# Side-chain edits at an antibody interface with a PqqD family protein

The target is a PqqD family protein of the HPr-rel-A system from Nitrosomonadaceae: MSTHSFWQSNNFQTLLIEDWGDEYTVFQPDSGKTHYLNQMSMHILSFLNQHSASVFDISSHLGEQFEQNSDKEFQQNIQKILYHLDALGLIKKVK

The starting design is an antibody Fv: VH: EVTLKESGPALVKPTQTLTLTCTFSGFSLSRSLNGVGWIRQPPGKALEWLANIHPLDLKEYNPSLKNRLTISKDTSKNQVVLTMTNMDPVDTATYYCARAYAFAFDVWGQGTMVTVSS VL: DIQMTQSPSSLSASVGDRVTITCLASEDINLALAWYQQKPGKAPKLLIYAASRLQSGVPSRFSGSGSGTDYTLTISSLQPEDFATYYCQQENKYPWTFGGGTKVEIK

This is the structural model for those sequences.
């Protein structure tokens, strides 16, 4: 039973993305701004391009790879990333 | 330089399981925007998407194939493996693997022809 | 599943002609559309991604446009090497789906 919002990438197809090995630069034509994303943030952004997902869904997906269960602390870290991506205009809530 | 190459049997009998291997170089499945997909094309027909595998073992399948597909990776060998069960003559096609980079299949293998026949 | 309806299924044109191929999606695909060129016996080659972005190494006579459900590939001046079959493909939602193809024949 999820009480959290579902998220989706906002205009992912318009982004100009450069992979610098350790991190990414993401240019938004709509805003004219460039953002610097680490690998986890970029993975979440890309995942949300194909999936509308809650923090539960994202935490479960990442937890399998990092051998972590979706505990409360991990979910809170994911929520912080989601809030940051939302503040940048890279993701949006969906109903 | 990004390259991909398909390998597997050219001839498969009906009901057998097909196993195809995609060997790639020039990119890593650990990078967020990289994926590998499988696409097939029956002779003279349109392209049909089969499956993708993305970083963190994210897998997506064409639901029309009724759970006949399994995709996996072997990170030690830079390989992706597609398994397709219960082959039928209608599955005769050229099978391609391709890099699914961000927005599209930007680099394709040469393809491998698989004929399903008694 | 998102159906991609491609038209025409085939066409014949002369060198130098402007060629337009259309692709209609059964629902909004939000620019998540690619165009591929395939010559006989060869693997497909990416021409256009994200509806309008030209892949590196592709001649500038190729262009893509459209939004929502309606997308177009244009070849501004057809060349002899453009004899091929062209496919659109959406990647907005799984399963990813291709159009039926447009065969371009040079007269």
């Amino acid at each position: 039973m999820s009480t959290h919002s579902f998220w989706q990438s906002n205009n992912f197809q318009t982004l100009l993305i450069e992979d610098w090995g350790d991190e990414y630069t993401v240019f938004q034509p709509d805003s004219g701004k460039t953002h610097y994303l680490n690998q986890m943030s970029m993975h979440i952004l890309s995942f949300l391009n194909q999936h509308s997902a809650s923090v539960f869904d994202i935490s479960s997906h990442l937890g399998e790879q990092f051998e972590q269960n979706s505990d409360k602390e991990f979910q809170q870290n994911i929520q912080k990333i989601l809030y940051h991506l939302d503040a940048l205009g890279l993701i949006k809530k969906v109903k | 330089e990004v390259t991909l190459k398909e390998s597997g049997p050219a001839l498969v009998k009906p009901t057998q399981t097909l196993t195809l291997t995609c060997t790639f170089s020039g990119f890593s499945l650990s990078r967020s925007l990289n994926g590998v997909g499988w696409i097939r094309q029956p002779p003279g027909k349109a392209l049909e998407w089969l499956a993708n595998i993305h970083p963190l073992d994210l897998k997506e399948y064409n639901p029309s194939l009724k759970n006949r597909l399994t995709i996996s990776k072997d990170t030690s060998k830079n390989q992706v493996v597609l398994t397709m069960t219960n082959m039928d003559p209608v599955d005769t096609a050229t099978y391609y693997c391709a890099r699914a980079y961000a927005f599209a299949f930007d680099v394709w293998g040469q393809g491998t022809m698989v004929t399903v026949s008694s | 599943d998102i159906q991609m309806t491609q038209s025409p299924s085939s066409l014949s044109a002369s060198v130098g002609d402007r060629v337009t191929i259309t692709c209609l999606a059964s629902e909004d695909i939000n620019l998540a559309l690619a165009w591929y060129q395939q010559k006989p016996g060869k693997a497909p080659k990416l021409l256009i991604y994200a509806a309008s972005r030209l892949q590196s190494g592709v001649p500038s006579r190729f262009s893509g446009s459209g939004s929502g459900t309606d997308y177009t590939l244009t070849i501004s001046s057809l060349q002899p090497e453009d004899f091929a079959t062209y496919y659109c493909q959406q990647e907005n939602k799984y399963p990813w789906t291709f159009g039926g193809g447009t065969k371009v024949e040079i007269k």

Binder residues carry a VH or VL label and are numbered sequentially along each chain; unlabelled residues belong to the target. All structures and outcomes here are computed predictions, not measurements.

CDR-H1 lies across the target's strand residues Ile17, Asp19 and Tyr24 and helical residues Gln39, Met42 and His43. CDR-H2 covers a neighbouring patch around Phe47 and Leu62, while CDR-H3 rests on Phe12 and Gln13. The VL loops meet Gln13 through Leu15, as well as Gln50. Each variant is compared with the parent, meaning the best design so far.

1. The edit is VL alanine 32 to leucine, in CDR-L1, where the alanine sits against Gln13. This variant's predicted grip on the target is far looser than the parent's. The leucine cannot be placed reliably, but a likely explanation is that a space suited to a methyl group cannot take a branched side chain.

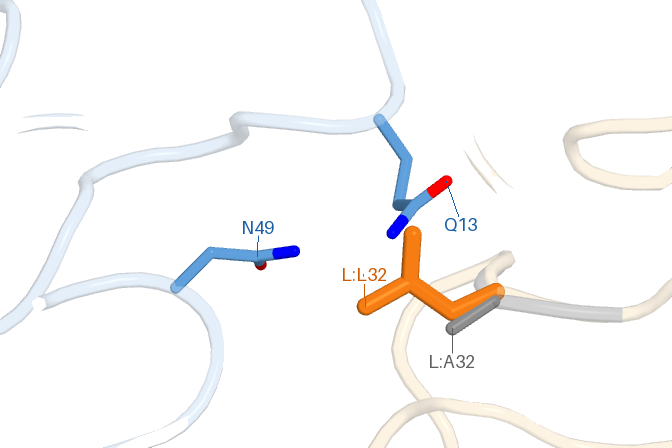
VL alanine 32 to leucine, overlaid on the parent's pose, with the old side chain gray, the new one orange, and target Gln13 and Asn49 blue. In every panel, a dashed line is a polar contact in that particular model; the discussion ignores those that don't recur across predictions.

2. VH proline 55 to leucine alters a CDR-H2 residue that only grazes His43 and His61. The leucine form is predicted to grip less tightly. Its contacts are uncertain. Proline restricts the backbone, so it may matter more for shaping the loop than for touching the target.

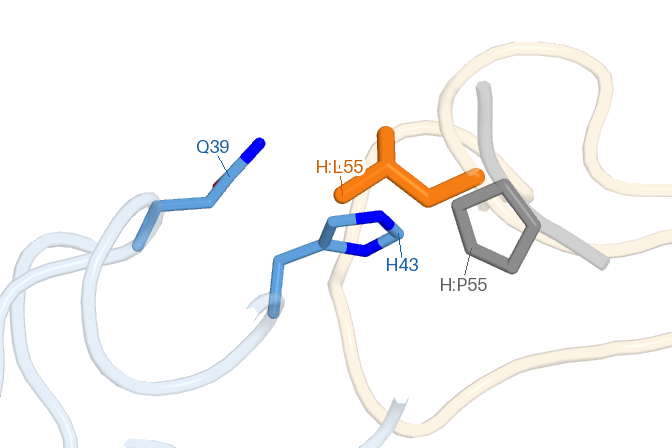
VH proline 55 to leucine, with target Gln39 and His43.

3. VL arginine 53 to glutamate changes a CDR-L2 residue that lies against Thr14 and hydrogen-bonds to the backbone of Gln13, Thr14 and Leu15. Swapped into the parent, it severely impairs predicted binding. No dependable structure emerges. Arginine can donate hydrogen bonds to backbone carbonyls, whereas glutamate cannot and would probably repel those oxygens.

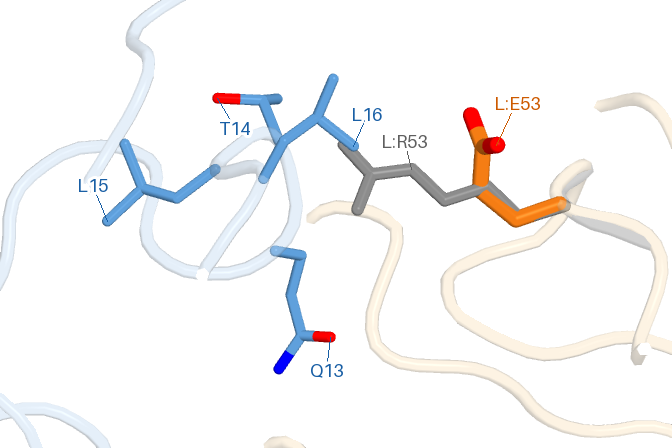
VL arginine 53 to glutamate, overlaid on the parent's pose, with target Gln13 through Leu16.

4. VH serine 32 to leucine falls in CDR-H1. The serine nestles against Met42 and His43, hydrogen-bonds to the backbone of Gln39, and bonds to Tyr24 through its own backbone. If the binder takes on leucine, its engagement is expected to be greatly impaired. The new arrangement is unresolved, but leucine plausibly overfills this niche.

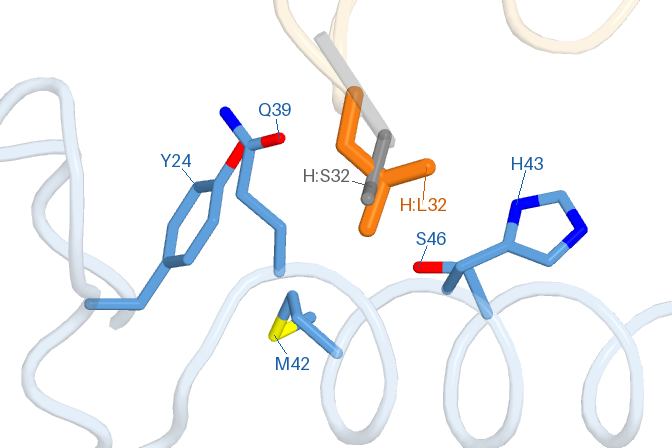
VH serine 32 to leucine, among target Tyr24, Gln39, Met42, His43 and Ser46.

5. VL glutamate 91 to glutamine neutralizes a CDR-L3 residue whose backbone hydrogen-bonds to Gln50. Computed binding deteriorates sharply, and the variant has no trustworthy placement. The contacts do not explain this, since glutamine offers the same backbone.

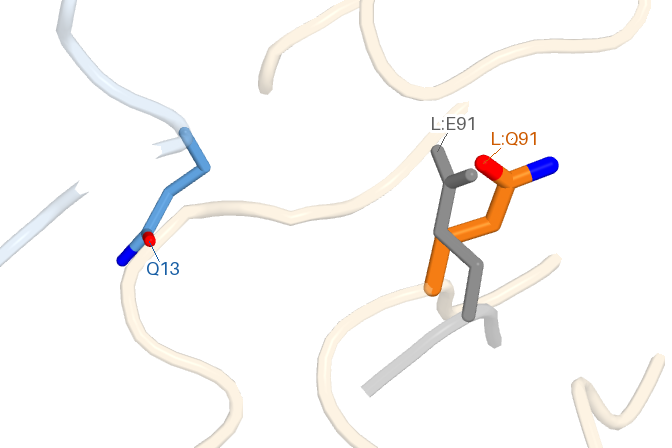
VL glutamate 91 to glutamine, with target Gln13.

6. VH phenylalanine 103 to leucine replaces the CDR-H3 ring resting on Phe12 and Gln13. The variant's modelled grip is much looser than before. Its geometry is uncertain, though leucine may give up the ring's broad contact without offering anything in exchange.

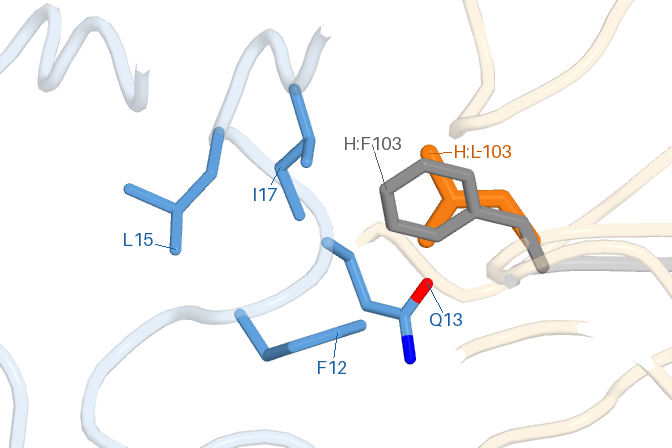
VH phenylalanine 103 to leucine, with target Phe12, Gln13, Leu15 and Ile17.

7. VH arginine 31 to asparagine is an edit in CDR-H1. The arginine forms a salt bridge with Asp19 and hydrogen-bonds to Tyr24 and the Gly21 backbone, lying against both. The asparagine form is predicted to grip far less tightly. Its contacts cannot be assigned, but a short, neutral amide cannot form the salt bridge and probably cannot span the other partners.

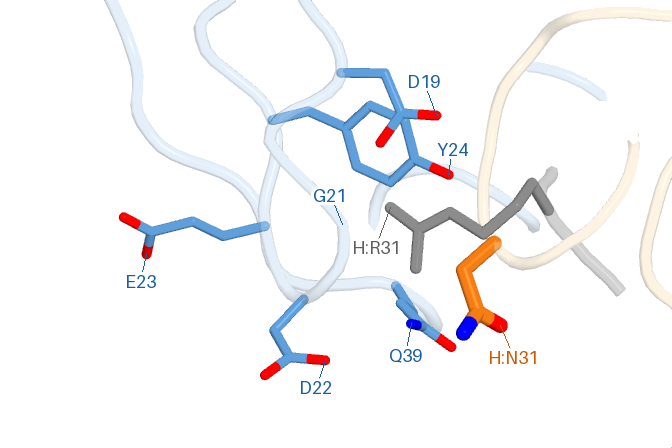
VH arginine 31 to asparagine, with target residues including Asp19, Gly21 and Tyr24.

8. VH serine 32 to arginine returns to the serine held among Tyr24, Gln39, Met42 and His43. Placed in the parent, the edit greatly impairs computed binding. There is no reliable model of the complex. Arginine and leucine differ in chemistry yet fare alike, which points to bulk as the shared problem.

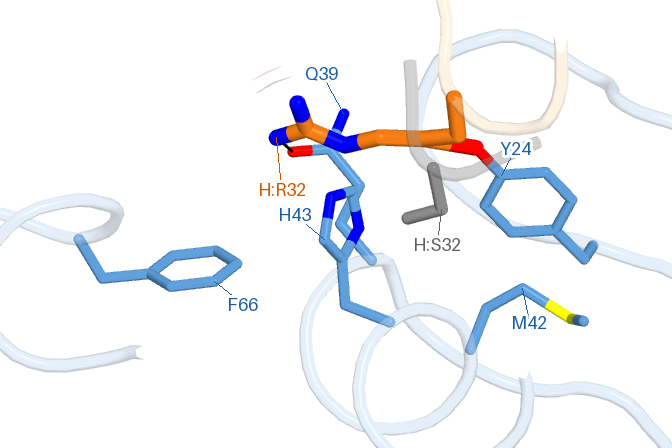
VH serine 32 to arginine, with target Tyr24, Gln39, Met42, His43 and Phe66.

9. VL arginine 53 to leucine puts a hydrocarbon where arginine bonds to the backbone of Gln13 through Leu15. With leucine, engagement is expected to be badly impaired. Although the pose is in doubt, the result suggests that glutamate's charge is not the whole problem at this position: neither replacement has a side chain that donates hydrogen bonds.

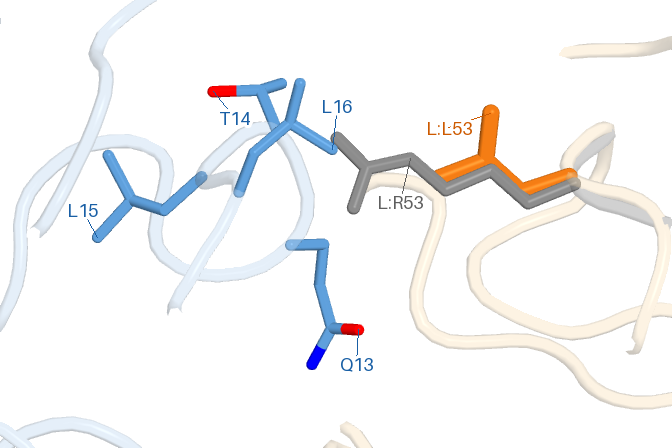
VL arginine 53 to leucine, overlaid on the parent's pose, with target Gln13 through Leu16.

10. VH serine 32 to proline replaces the residue that hydrogen-bonds to Tyr24 and the Gln39 backbone. Predicted binding improves, and this variant becomes the parent. Proline loses both bonds but fits against Tyr24, Gln39, Met42 and His43. Nearby, the VH Ser30 backbone trades its bond to Gln39 for bonds to His43 and Gln65, and VH Leu33 gains contact with Met42. A compact, nonpolar ring probably suits this partly hydrophobic niche better than a hydroxyl does.

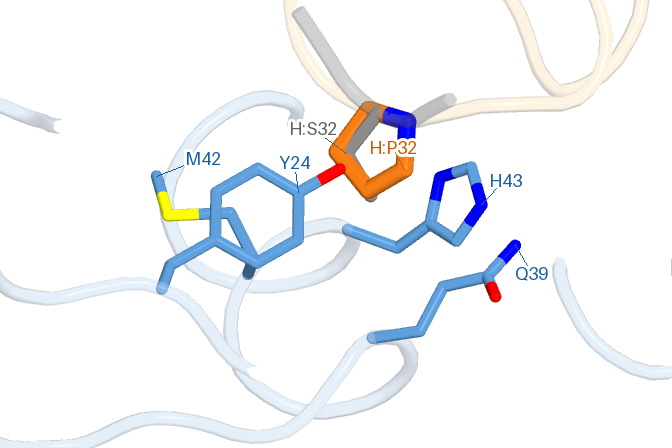
VH serine 32 to proline, among target Tyr24, Gln39, Met42 and His43.

11. VH phenylalanine 103 to isoleucine changes a ring that, in the new parent, leans only on Phe12. The variant's predicted grip is looser than before. Isoleucine touches Phe12 and Gln13, while VH His54 and VH Leu58 both reach Gln50. These additions apparently do not repay the loss of contact between aromatic rings.

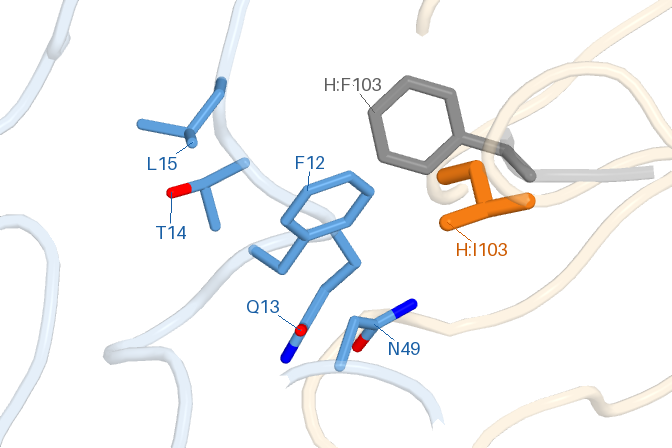
VH phenylalanine 103 to isoleucine, with target Phe12 through Leu15 and Asn49.

12. VH leucine 56 to histidine alters a CDR-H2 residue lying against Phe47, His61, Leu62 and Gln65. The histidine form is predicted to grip about as tightly, and the parent stays. Histidine leaves Phe47, reaches Phe66 and hydrogen-bonds to His43 and Gln65. Elsewhere, VL Ala50 meets Gln13 and VH Ser30 loses its bond to His43. Gains and losses seem to cancel on this mixed polar and hydrophobic surface.

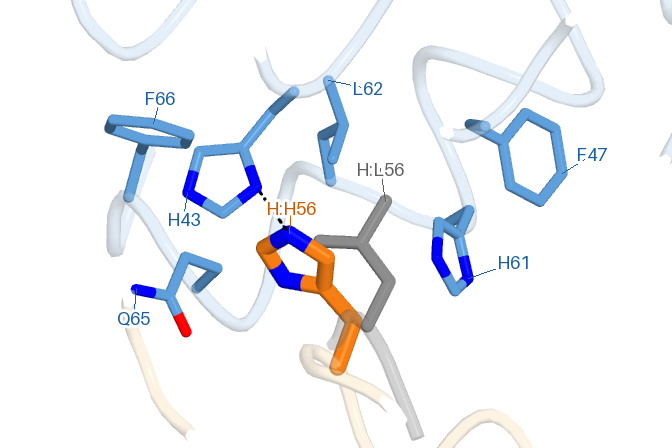
VH leucine 56 to histidine, with target His43, Phe47, His61, Leu62, Gln65 and Phe66.

13. VH proline 55 to histidine replaces a ring that now rests on His43. Swapped into the parent, it strongly impairs modelled binding. Histidine hydrogen-bonds to His43 and Ser46, but VH Ser30 loses its bonds to His43 and Gln65, and VH Leu33 leaves Tyr24. A larger residue here may unsettle neighbouring CDR-H1, at a cost that outweighs its own new bonds.

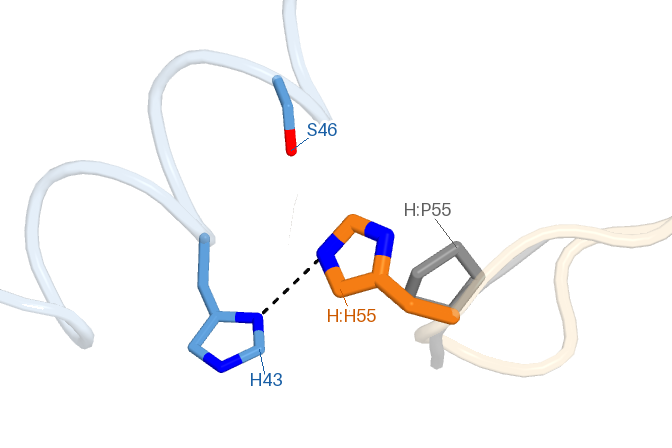
VH proline 55 to histidine, with target His43 and Ser46.

14. VH phenylalanine 103 to leucine again replaces the ring against Phe12, this time alongside VH Pro32. If this parent takes on leucine, its engagement is expected to be impaired. Leucine contacts Phe12 and Gln13, and VH His54 meets Gln50. Like isoleucine, it seems a poorer partner for Phe12, with no polar group to compensate.

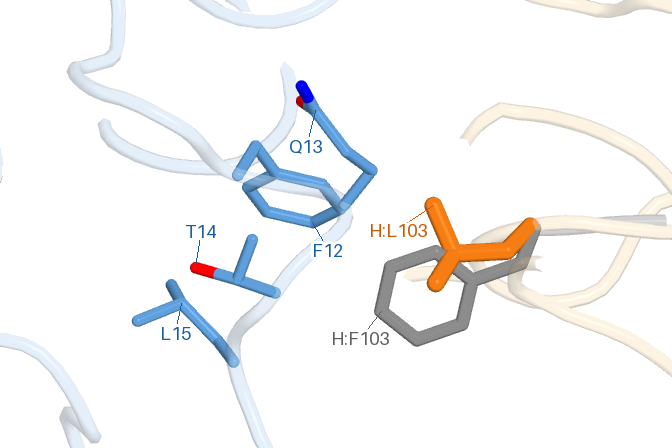
VH phenylalanine 103 to leucine, with target Phe12 through Leu15.

15. VH proline 32 to alanine changes the ring seated among Tyr24, Gln39, Met42 and His43. Computed binding remains comparable, and the parent keeps proline. Alanine retains these contacts except Gln39 and restores the backbone bond to Tyr24. VH Ser30 loses its bonds to His43 and Gln65, and VH Leu56 trades Phe47 for Phe66. Small size and nonpolar character may therefore matter more than proline's rigidity.

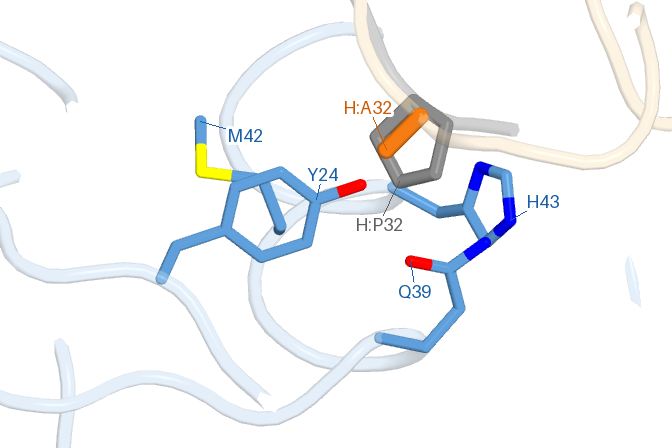
VH proline 32 to alanine, among target Tyr24, Gln39, Met42 and His43.

16. VH phenylalanine 103 to asparagine exchanges the ring against Phe12 for a small amide. The variant's predicted grip is tighter than before, and it becomes the parent. Asparagine leaves Phe12 and hydrogen-bonds to Asn49. The ring thus appears dispensable when its replacement finds a polar partner, which leucine and isoleucine side chains cannot do.

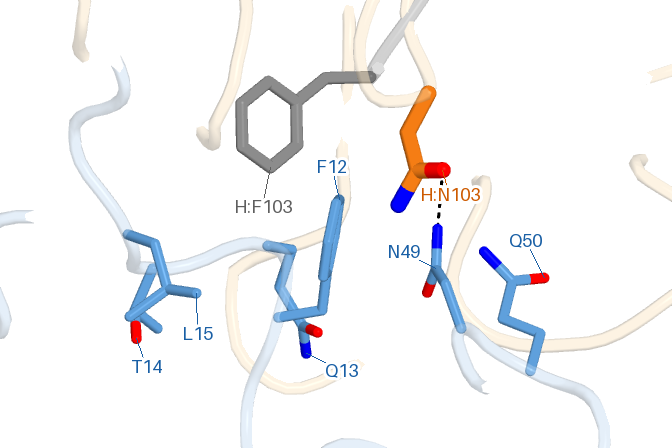
VH phenylalanine 103 to asparagine, with target Phe12 through Leu15, Asn49 and Gln50.

The best design overall carries VH serine 32 to proline and VH phenylalanine 103 to asparagine: VH: EVTLKESGPALVKPTQTLTLTCTFSGFSLSRPLNGVGWIRQPPGKALEWLANIHPLDLKEYNPSLKNRLTISKDTSKNQVVLTMTNMDPVDTATYYCARAYANAFDVWGQGTMVTVSS VL: DIQMTQSPSSLSASVGDRVTITCLASEDINLALAWYQQKPGKAPKLLIYAASRLQSGVPSRFSGSGSGTDYTLTISSLQPEDFATYYCQQENKYPWTFGGGTKVEIK

It is predicted to bind far better than the starting design, with moderate confidence in the modelled interface.

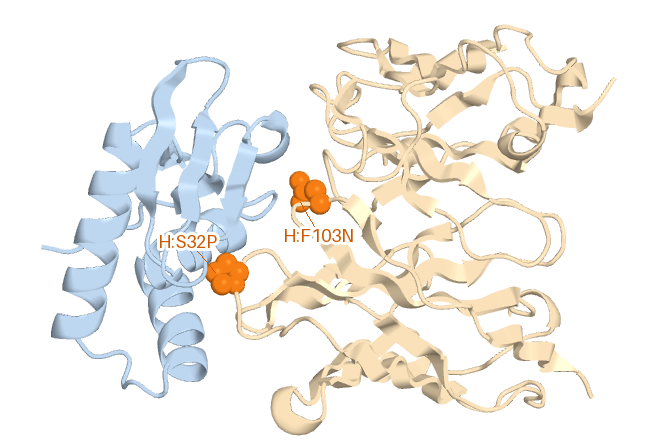
The final complex, with the target pale blue, the binder pale orange, and side chains that differ from the start as orange spheres.

Against this target, the predictions favor arginines at VH 31, facing Asp19, Gly21 and Tyr24, and at VL 53, facing the backbone of Thr14 and Leu15. They favor a compact nonpolar residue at VH 32, either proline or alanine. At VH 103, asparagine bonded to Asn49 ranks above phenylalanine, which ranks above leucine and isoleucine. VH Leu33, VH Leu56 and VH Leu58 supply hydrophobic contact, with histidine tolerated at VH 56, while VL Glu91, VL Tyr94 and VL Trp96 hold Gln50.

The predictions argue against bulk at VH 32 or VL 32, trading either arginine for a shorter side chain without its positive charge, enlarging VH Pro55, and neutralizing VL Glu91. Added contacts alone do not promise better predicted binding, so each edit should be weighed together with what its neighbours lose.